# Mutating a nanobody against a DUF3887 domain-containing protein

The target is a DUF3887 domain-containing protein from Halalkalibacter: MNMKKYVSVFAAGLIALMLASCGNEEGDAGNTEGVEEKERIAETFIQQLADGNYNEAREQFDETMREAISETELAQTWEEIELQLGAFIEYEYQSTEVEDGFTIVLLEGLFEGQDVILSVSINENDEISGFYIH

The starting nanobody, numbered sequentially, is: QVQLQESGGGLVQPGGSLRLSCAASGSTFIILAMGWYRQAPGKQRELVAAILKNGKTDYADSVKGRFTISRDNAKNTVYLQMNSLKPEDTAVYYCTAKSFVSEDPYWGQGTQVTVSS

Computed backbone of the complex, before any changes:
């Protein structure tokens, strides 16, 4: 009952179903190779959005997300985020979790009006499979 | 804040058809996925059908071939055409939607579908 089994039907990188499982057992804890690269990918993605480089940011998506979200729609999403939270100032790395073959990188996003958590989920192929704001 | 408004439920005889509709309003972000879950008395809520913005669909085995999900992206509206209805399809049907940047999906209040001879 506690498992969020809905991810498969919403496909678009919804690995976030396990974000509430912080502190769980390290089921795949032995495979931390490549985590630093995925952290760099997440940080680069946020900086690309902040710099207005939406085409480059979108190119980091997996196929499902690229097919679902156009460059224009990604730009509109970031602009709406800044409308609601104020202009983006900077990010600060917070933590990384590996879950079910996905790497979830959490960055603290500092915006003029409010600080939030930016969650970037990355699959085993170094492709972004999810982007969420908490 | 996204609000989901279902319509189209009701009472129908076995073998009949119903068409459910659900419109999402208040979303400032793209709605990536929309779908339907149902819950019969005494049972857990279960997926019926889901559809992504790009048109990809998924169905529960129990409804494949009888139900068809579709969506109108411009209106943020999802439809469920339910044909060849059986008494076991009786349930409250809930609309759900997942926006691009929100981790949790949104849920409607539900619409009753009753299939009774």
């Amino acid at each position: 009952m506690n498992m969020k089994k809905y991810v498969s039907v919403f496909a678009a990188g919804l690995i976030a179903l396990m974000l509430a499982s912080c502190g769980n057992e390290e089921g795949d804890a032995g495979n931390t190779e490549g985590v630093e690269e995925k952290e760099r990918i997440a940080e680069t993605f946020i900086q690309q959005l902040a710099d207005g480089n939406y085409n480059e940011a979108r190119e980091q998506f997996d196929e499902t997300m690229r097919e679902a979200i156009s460059e224009t729609e990604l730009a509109q999403t970031w602009e709406e985020i800044e409308l609601q939270l104020g202009a983006f100032i900077e990010y600060e790395y917070q933590s990384t979790e590996v879950e079910d073959g996905f790497t979830i990188v959490l960055l603290e996003g500092l915006f003029e009006g409010q600080d939030v958590i930016l969650s970037v989920s990355i699959n085993e192929n170094d492709e972004i499979s999810g982007f969420y704001i908490h | 804040q996204v609000q989901l408004q279902e319509s189209g439920g009701g009472l129908v005889q076995p073998g009949g058809s119903l068409r459910l509709s659900c419109a999402a309003s208040g979303s400032t972000f793209i709605i990536l996925a929309m779908g339907w879950y149902r819950q019969a008395p005494g049972k857990q809520r279960e997926l019926v059908a889901a559809i992504l913005k790009n048109g990809k669909t998924d169905y529960a085995d129990s409804v494949k071939g009888r139900f068809t999900i579709s969506r109108d992206n411009a209106k943020n509206t999802v439809y469920l055409q339910m044909n060849s209805l059986k008494p076991e399809d009786t349930a409250v049907y809930y609309c759900t939607a997942k926006s691009f940047v929100s981790e949790d999906p949104y849920w409607g209040q539900g619409t009753q579908v009753t299939v009774s001879s």

Every structure and binding outcome here is computed rather than measured.

## Asn54Leu and Ser102Leu

Binder Asn54 in CDR2 only grazes target Glu67, as Ser102 in CDR3 does target Tyr132. The mutant is predicted to bind on par with the starting design, which remains the parent sequence. In a shifted pose, Leu54 rests against target Glu67, Leu102 meets target Ile133, and binder Val101 reaches target Thr77. Added contact alone does not guarantee a predicted gain.

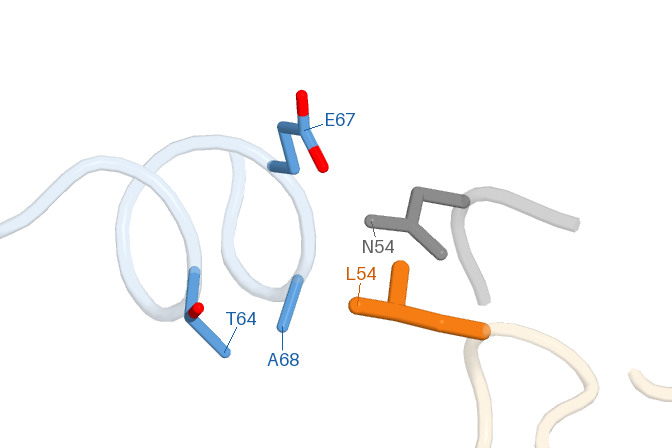
Asn54Leu is shown with the old side chain in gray, the new one in orange, and target Thr64, Glu67 and Ala68 in blue. These views use one predicted model apiece and draw its polar contacts as dashes; some don't hold up in repeat predictions, and the text doesn't count them.

## Thr28Ser and Ala33Val

In CDR1, Thr28 lies against target Glu80 and hydrogen-bonds to Gln84 on the same helix, while Ala33 contacts target Phe10. The predicted effect is to improve binding, and this mutant becomes the parent sequence.

The binder moves: Ser28 hydrogen-bonds to target Glu80, Val33 meets target Met18, and Asn54 settles against target Glu67. Serine keeps a hydroxyl for the polar helix surface and valine offers more hydrophobic area, so either mutation could be responsible.

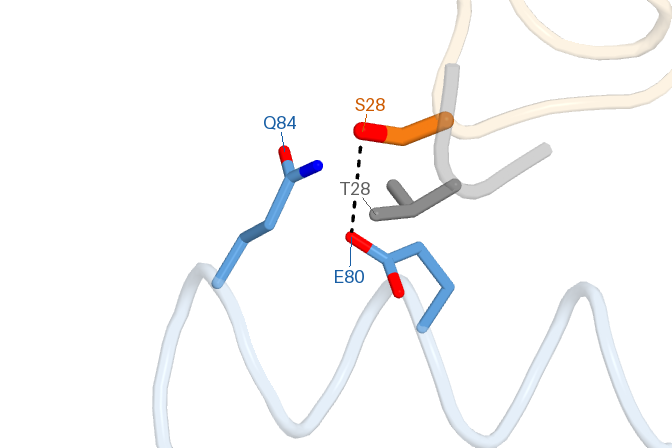
Thr28Ser is shown with target Glu80 and Gln84.

## Asn54Leu

Binder Asn54 now sits against target Glu67 and Ala68. Asn54Leu alone is predicted to leave the binder's hold far looser, and it is dropped. The pose changes, with leucine keeping only the Glu67 contact. A small polar amide probably suits this acidic spot once the loop lies close. The earlier tolerance of leucine may reflect the more distant starting contact, or compensation by Ser102Leu.

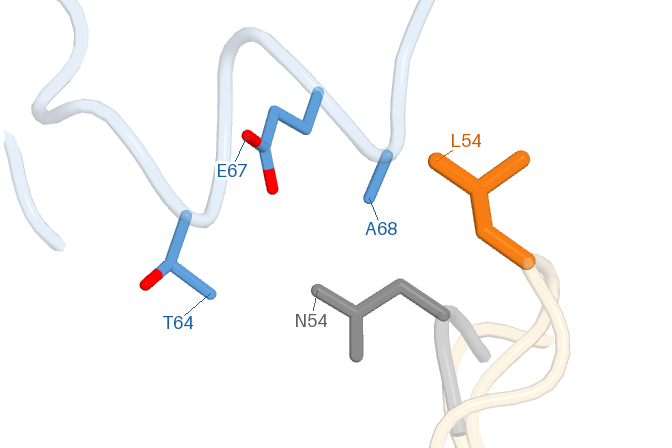
Asn54Leu is shown with target Thr64, Glu67 and Ala68.

## Ile30Val

Ile30 in CDR1 contacts target Ile69 and Glu73. The mutant is expected to bind about as well as the parent sequence, which is kept. Valine reaches the same residues, and binder framework Arg45 picks up target Tyr6. The smaller branched side chain apparently covers this patch adequately.

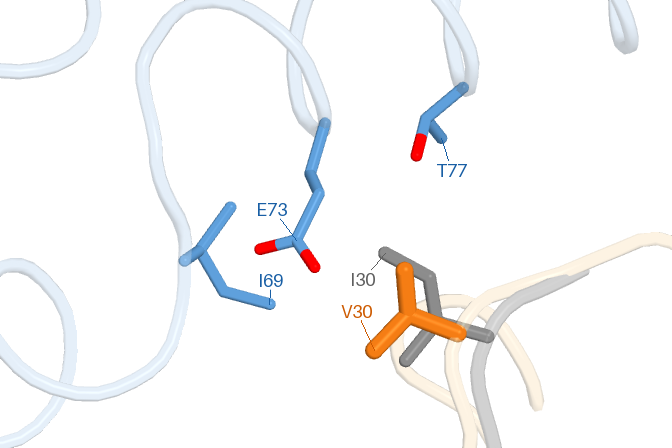
Ile30Val is shown with target Ile69, Glu73 and Thr77.

## Ala50Asp and Phe100Met

Ala50 in CDR2 brushes target Ile15, whereas Phe100 in CDR3 nestles among target Met65, Ile69, Leu74, Thr77 and Phe131. The pair does essentially nothing to predicted binding and is not carried forward.

In the altered pose, Asp50 has no lasting contact, Met100 retains only target Ile69 and Thr77, and binder Val101 loses target Phe131. Flexible, hydrophobic methionine may be a passable substitute for the ring, though the contacts do not explain why these losses cost so little.

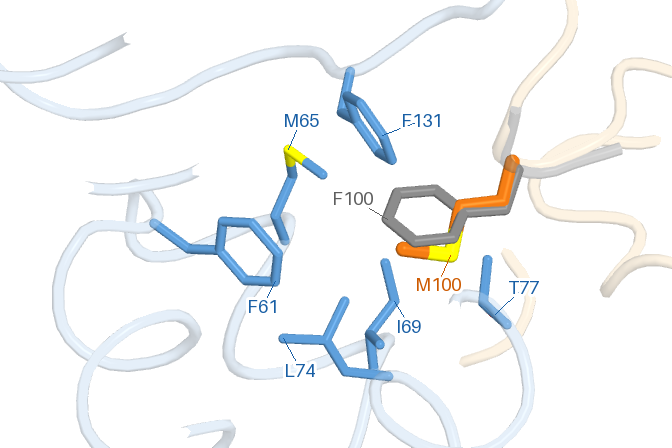
Phe100Met is shown with target Phe61, Met65, Ile69, Leu74, Thr77 and Phe131.

## Lys98Gln

Lys98 in CDR3 makes only glancing contact with target Met18 and Tyr132. Lys98Gln tightens the modelled hold and joins the parent sequence. The binder repositions, bringing Gln98 against target Val7. The gain belongs to this mutation alone, plausibly because a neutral amide is easier than a charged amine to bury beside the target's hydrophobic N-terminal segment.

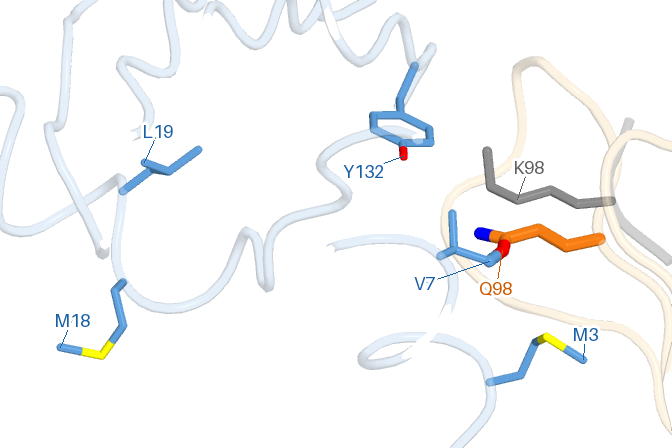
Lys98Gln is shown with target Met3, Val7, Met18, Leu19 and Tyr132.

## Leu52Ser

Leu52 in CDR2 just skims target Thr64. The mutant is predicted to bind more weakly than the parent sequence, so leucine stays. Ser52 grazes target Leu14 in a shifted pose, and binder Lys56 gains a salt bridge to target Glu67. These contacts do not account for the loss, although leucine's bulk may help position the loop.

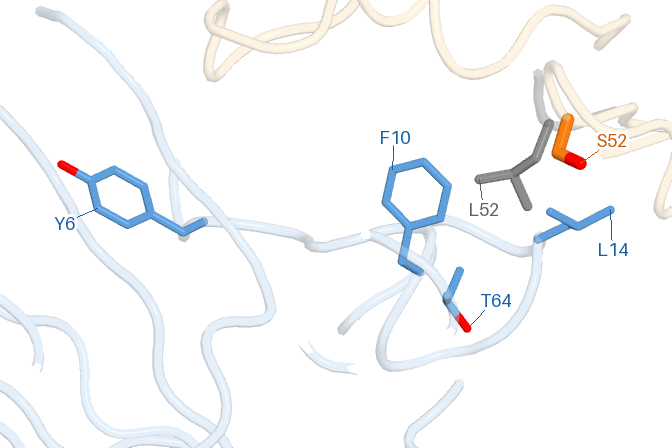
Leu52Ser is shown with target Tyr6, Phe10, Leu14 and Thr64.

## Ser28Gly and Leu32His

In CDR1, Ser28 hydrogen-bonds to target Glu80 and Gln84, and Leu32 leans on target Ile69. Together the mutations sharply reduce predicted binding and are discarded. The binder cannot be placed reliably, so there are no new contacts to read. Glycine removes a hydroxyl and loosens the backbone, while histidine brings polarity to a hydrophobic contact; either could hurt.

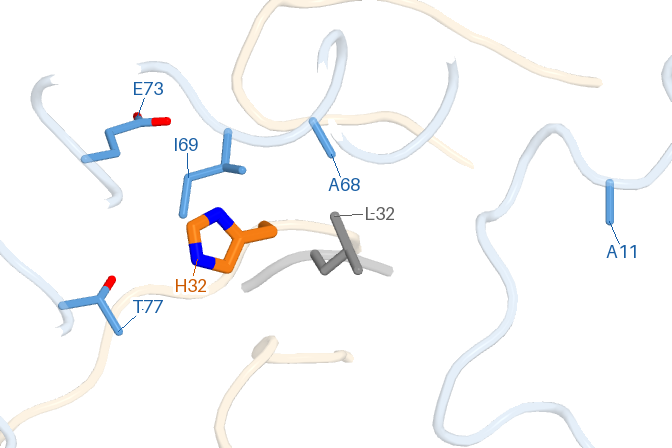
Leu32His is shown with target Ala11, Ala68, Ile69, Glu73 and Thr77.

## Leu32Phe, Met34Glu and Ala50Gly

Binder Leu32 contacts target Ile69, while Met34 in CDR1 and Ala50 in CDR2 have no consistent partner. These mutations leave the predicted hold far looser, and the parent sequence stands. No trustworthy pose emerges. Phenylalanine might crowd the interface, and since position 34 usually faces a nanobody's core, glutamate there could disturb the fold. Neither effect can be separated from that of the glycine.

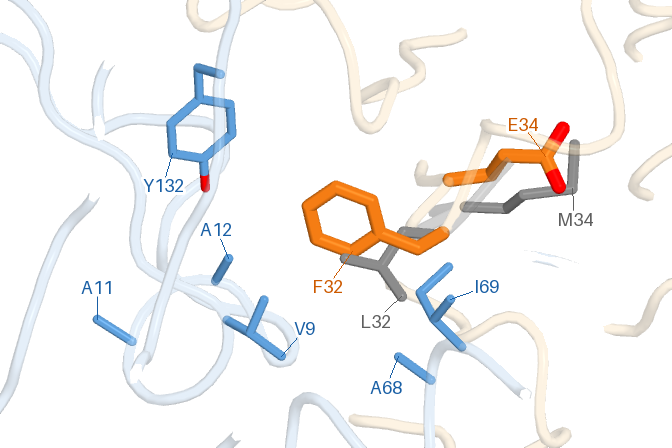
Leu32Phe and Met34Glu are shown with target Val9, Ala11, Ala12, Ala68, Ile69 and Tyr132.

## Ser28Asp, Phe29Asn and Phe100Met

Binder Ser28 hydrogen-bonds to target Glu80 and Gln84, and Phe29 lies along target Thr77, Glu80, Ile81 and Gln84. Binder Phe100 occupies the patch around target Ile69 and Leu74. The mutant is expected to bind far more weakly and is set aside.

Its placement is uncertain. Phe100Met was tolerated alongside Ala50Asp, so suspicion falls on CDR1, where aspartate could repel target Glu80 and asparagine gives up a broad aromatic surface.

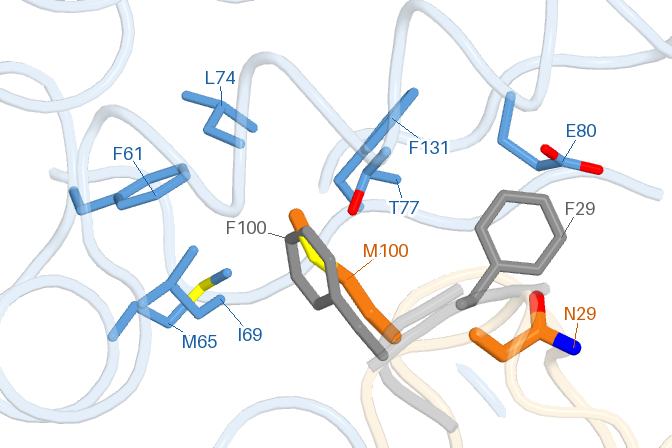
Phe100Met and Phe29Asn are shown with target Met65, Ile69, Leu74, Thr77, Glu80 and Phe131.

## Ile30His and Phe100Leu

Binder Ile30 touches target Ile69 and Glu73, next to the hydrophobic patch holding binder Phe100. The computed effect on binding is a large reduction, so neither mutation is kept. There is no dependable pose to inspect. Unlike the valine and methionine tolerated earlier, histidine is polar and leucine branches where methionine can flex, so either may fit poorly.

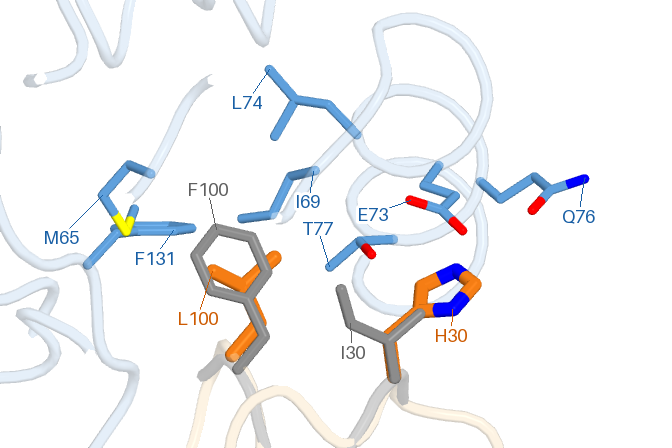
Phe100Leu and Ile30His are shown with target Met65, Ile69, Glu73, Leu74, Thr77 and Phe131.

## Phe29Lys, Lys56Ile and Asp58Ile

Binder Phe29 covers the target helix from Thr77 to Gln84. In CDR2, Lys56 brushes target Thr64 and Asp58 has no regular contact. The mutations leave the modelled grip far looser, and the parent sequence is unchanged.

In the new pose Lys29 has no stable partner, binder Ser28 loses its packing with target Glu80, and binder Val101 trades packing with target Ile133 for Thr77. Ile58 meets target Met18, which Ile56 grazes along with Thr64. Losing the aromatic ring is a likely cause, though it is not tested alone.

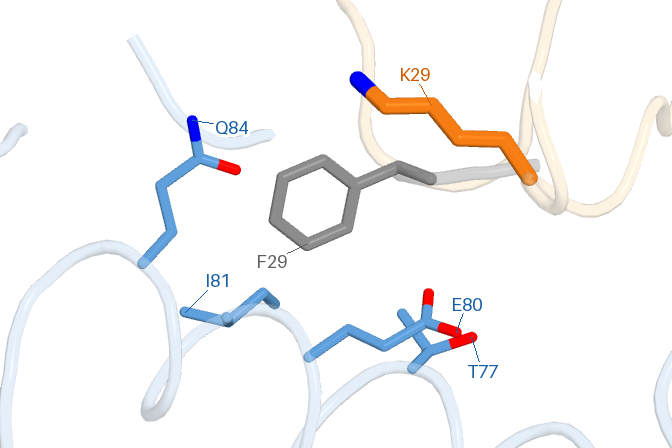
Phe29Lys is shown with target Thr77, Glu80, Ile81 and Gln84.

## Ile30Phe, Leu52Tyr and Phe100Val

Binder Ile30 contacts target Ile69 and Glu73, Leu52 skims target Thr64, and Phe100 fills the hydrophobic patch. This mutant is expected to bind far more weakly, and it is not adopted.

As the binder shifts, Phe30 keeps target Glu73 but loses Ile69, and Tyr52 meets target Phe10 and Thr64. Val100 only brushes target Ile69, Thr77, Phe131 and Tyr132. Valine is probably too short for the patch, although the larger rings may share the blame.

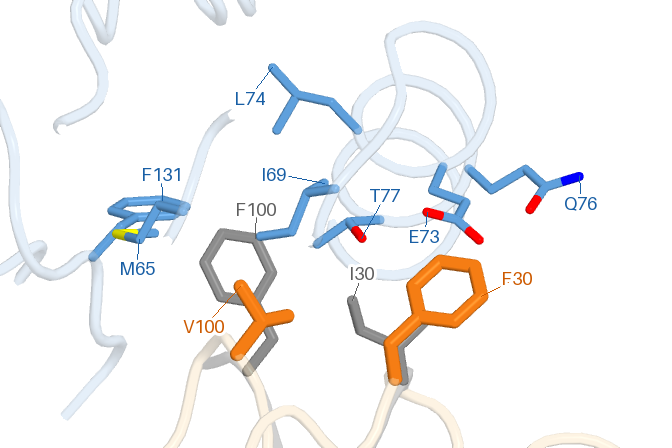
Phe100Val and Ile30Phe are shown with target Met65, Ile69, Glu73, Leu74, Thr77 and Phe131.

## Lys56Asp, Ser99Leu and Pro105Leu

Binder Lys56 lightly touches target Thr64, while Ser99 and Pro105 in CDR3 make no sustained contact. Together the mutations improve predicted binding, giving a new parent sequence.

The pose adjusts and Leu105 rests on target Val7, while Leu99 remains without a partner. Asp56 sits near target Glu67, a like-charge pairing that should be unfavorable. The new hydrophobic contact or a reshaped CDR3 may outweigh it, but no single mutation can be credited.

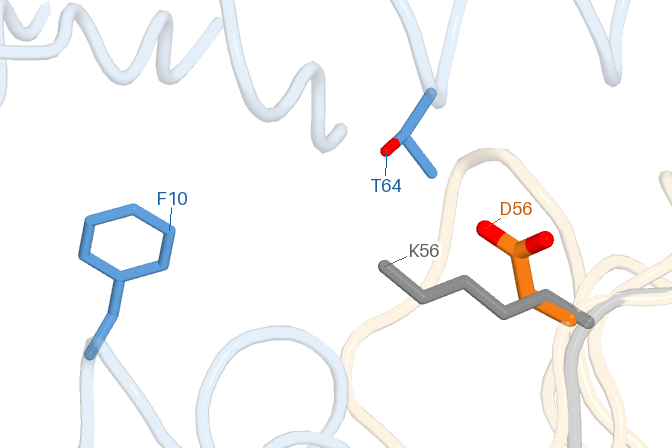
Lys56Asp is shown with target Phe10 and Thr64.

## Asp58Pro, Ser102Asn and Glu103Leu

Binder Asp58 now contacts target Met3. In CDR3, Ser102 grazes target Tyr132, and Glu103 lies against target Tyr132 and His134. The mutations loosen the predicted hold and are left out. Pro58 loses target Met3, while Asn102 and Leu103 keep their predecessors' partners. Proline may distort the strand leaving CDR2, but the other mutations could also contribute.

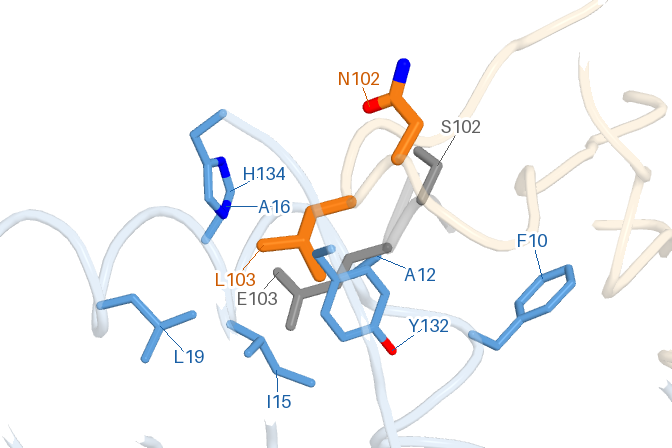
Glu103Leu and Ser102Asn are shown with target Phe10, Ile15, Leu19, Tyr132 and His134.

## The resulting design

The best design carries Thr28Ser, Ala33Val, Lys56Asp, Lys98Gln, Ser99Leu and Pro105Leu. It is predicted to bind far better than the starting nanobody, with a confidently modelled interface.

Its sequence is: QVQLQESGGGLVQPGGSLRLSCAASGSSFIILVMGWYRQAPGKQRELVAAILKNGDTDYADSVKGRFTISRDNAKNTVYLQMNSLKPEDTAVYYCTAQLFVSEDLYWGQGTQVTVSS

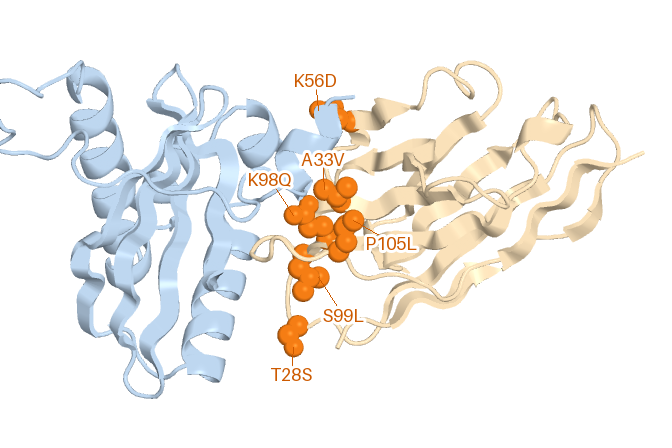
The final complex is shown with the target in pale blue, the binder in pale orange and the mutated side chains as orange spheres.

## What this target wants from a binder

The predictions favor a hydrophobic center, with binder Phe29 on the target helix around Ile81, Ile30 on target Ile69, and Phe100 among target Met65, Ile69, Leu74 and Thr77. Valine is tolerated at position 30, as is methionine at 100 in one combination. Binder Val101 contacts target Phe131 and forms a backbone hydrogen bond with target Ile133.

At the acidic rim they favor polar side chains: Ser28 beside target Glu80, Lys53 salt-bridged to target Glu73, and Asn54 hydrogen-bonded to target Glu67. Toward the target's N-terminal segment they favor uncharged residues, with Gln98 and Leu105 on target Val7 and Leu52 on target Met3 and Tyr6. Contacts with that segment vary between poses, so those pairings are less certain.

The predictions argue against serine at binder position 52, and against leucine at 54 once that loop lies close to the target. On evidence from combined mutations only, they also discourage polar replacements for Phe29, rings at 30 or 32, glycine or aspartate at 28, and leucine or valine at 100.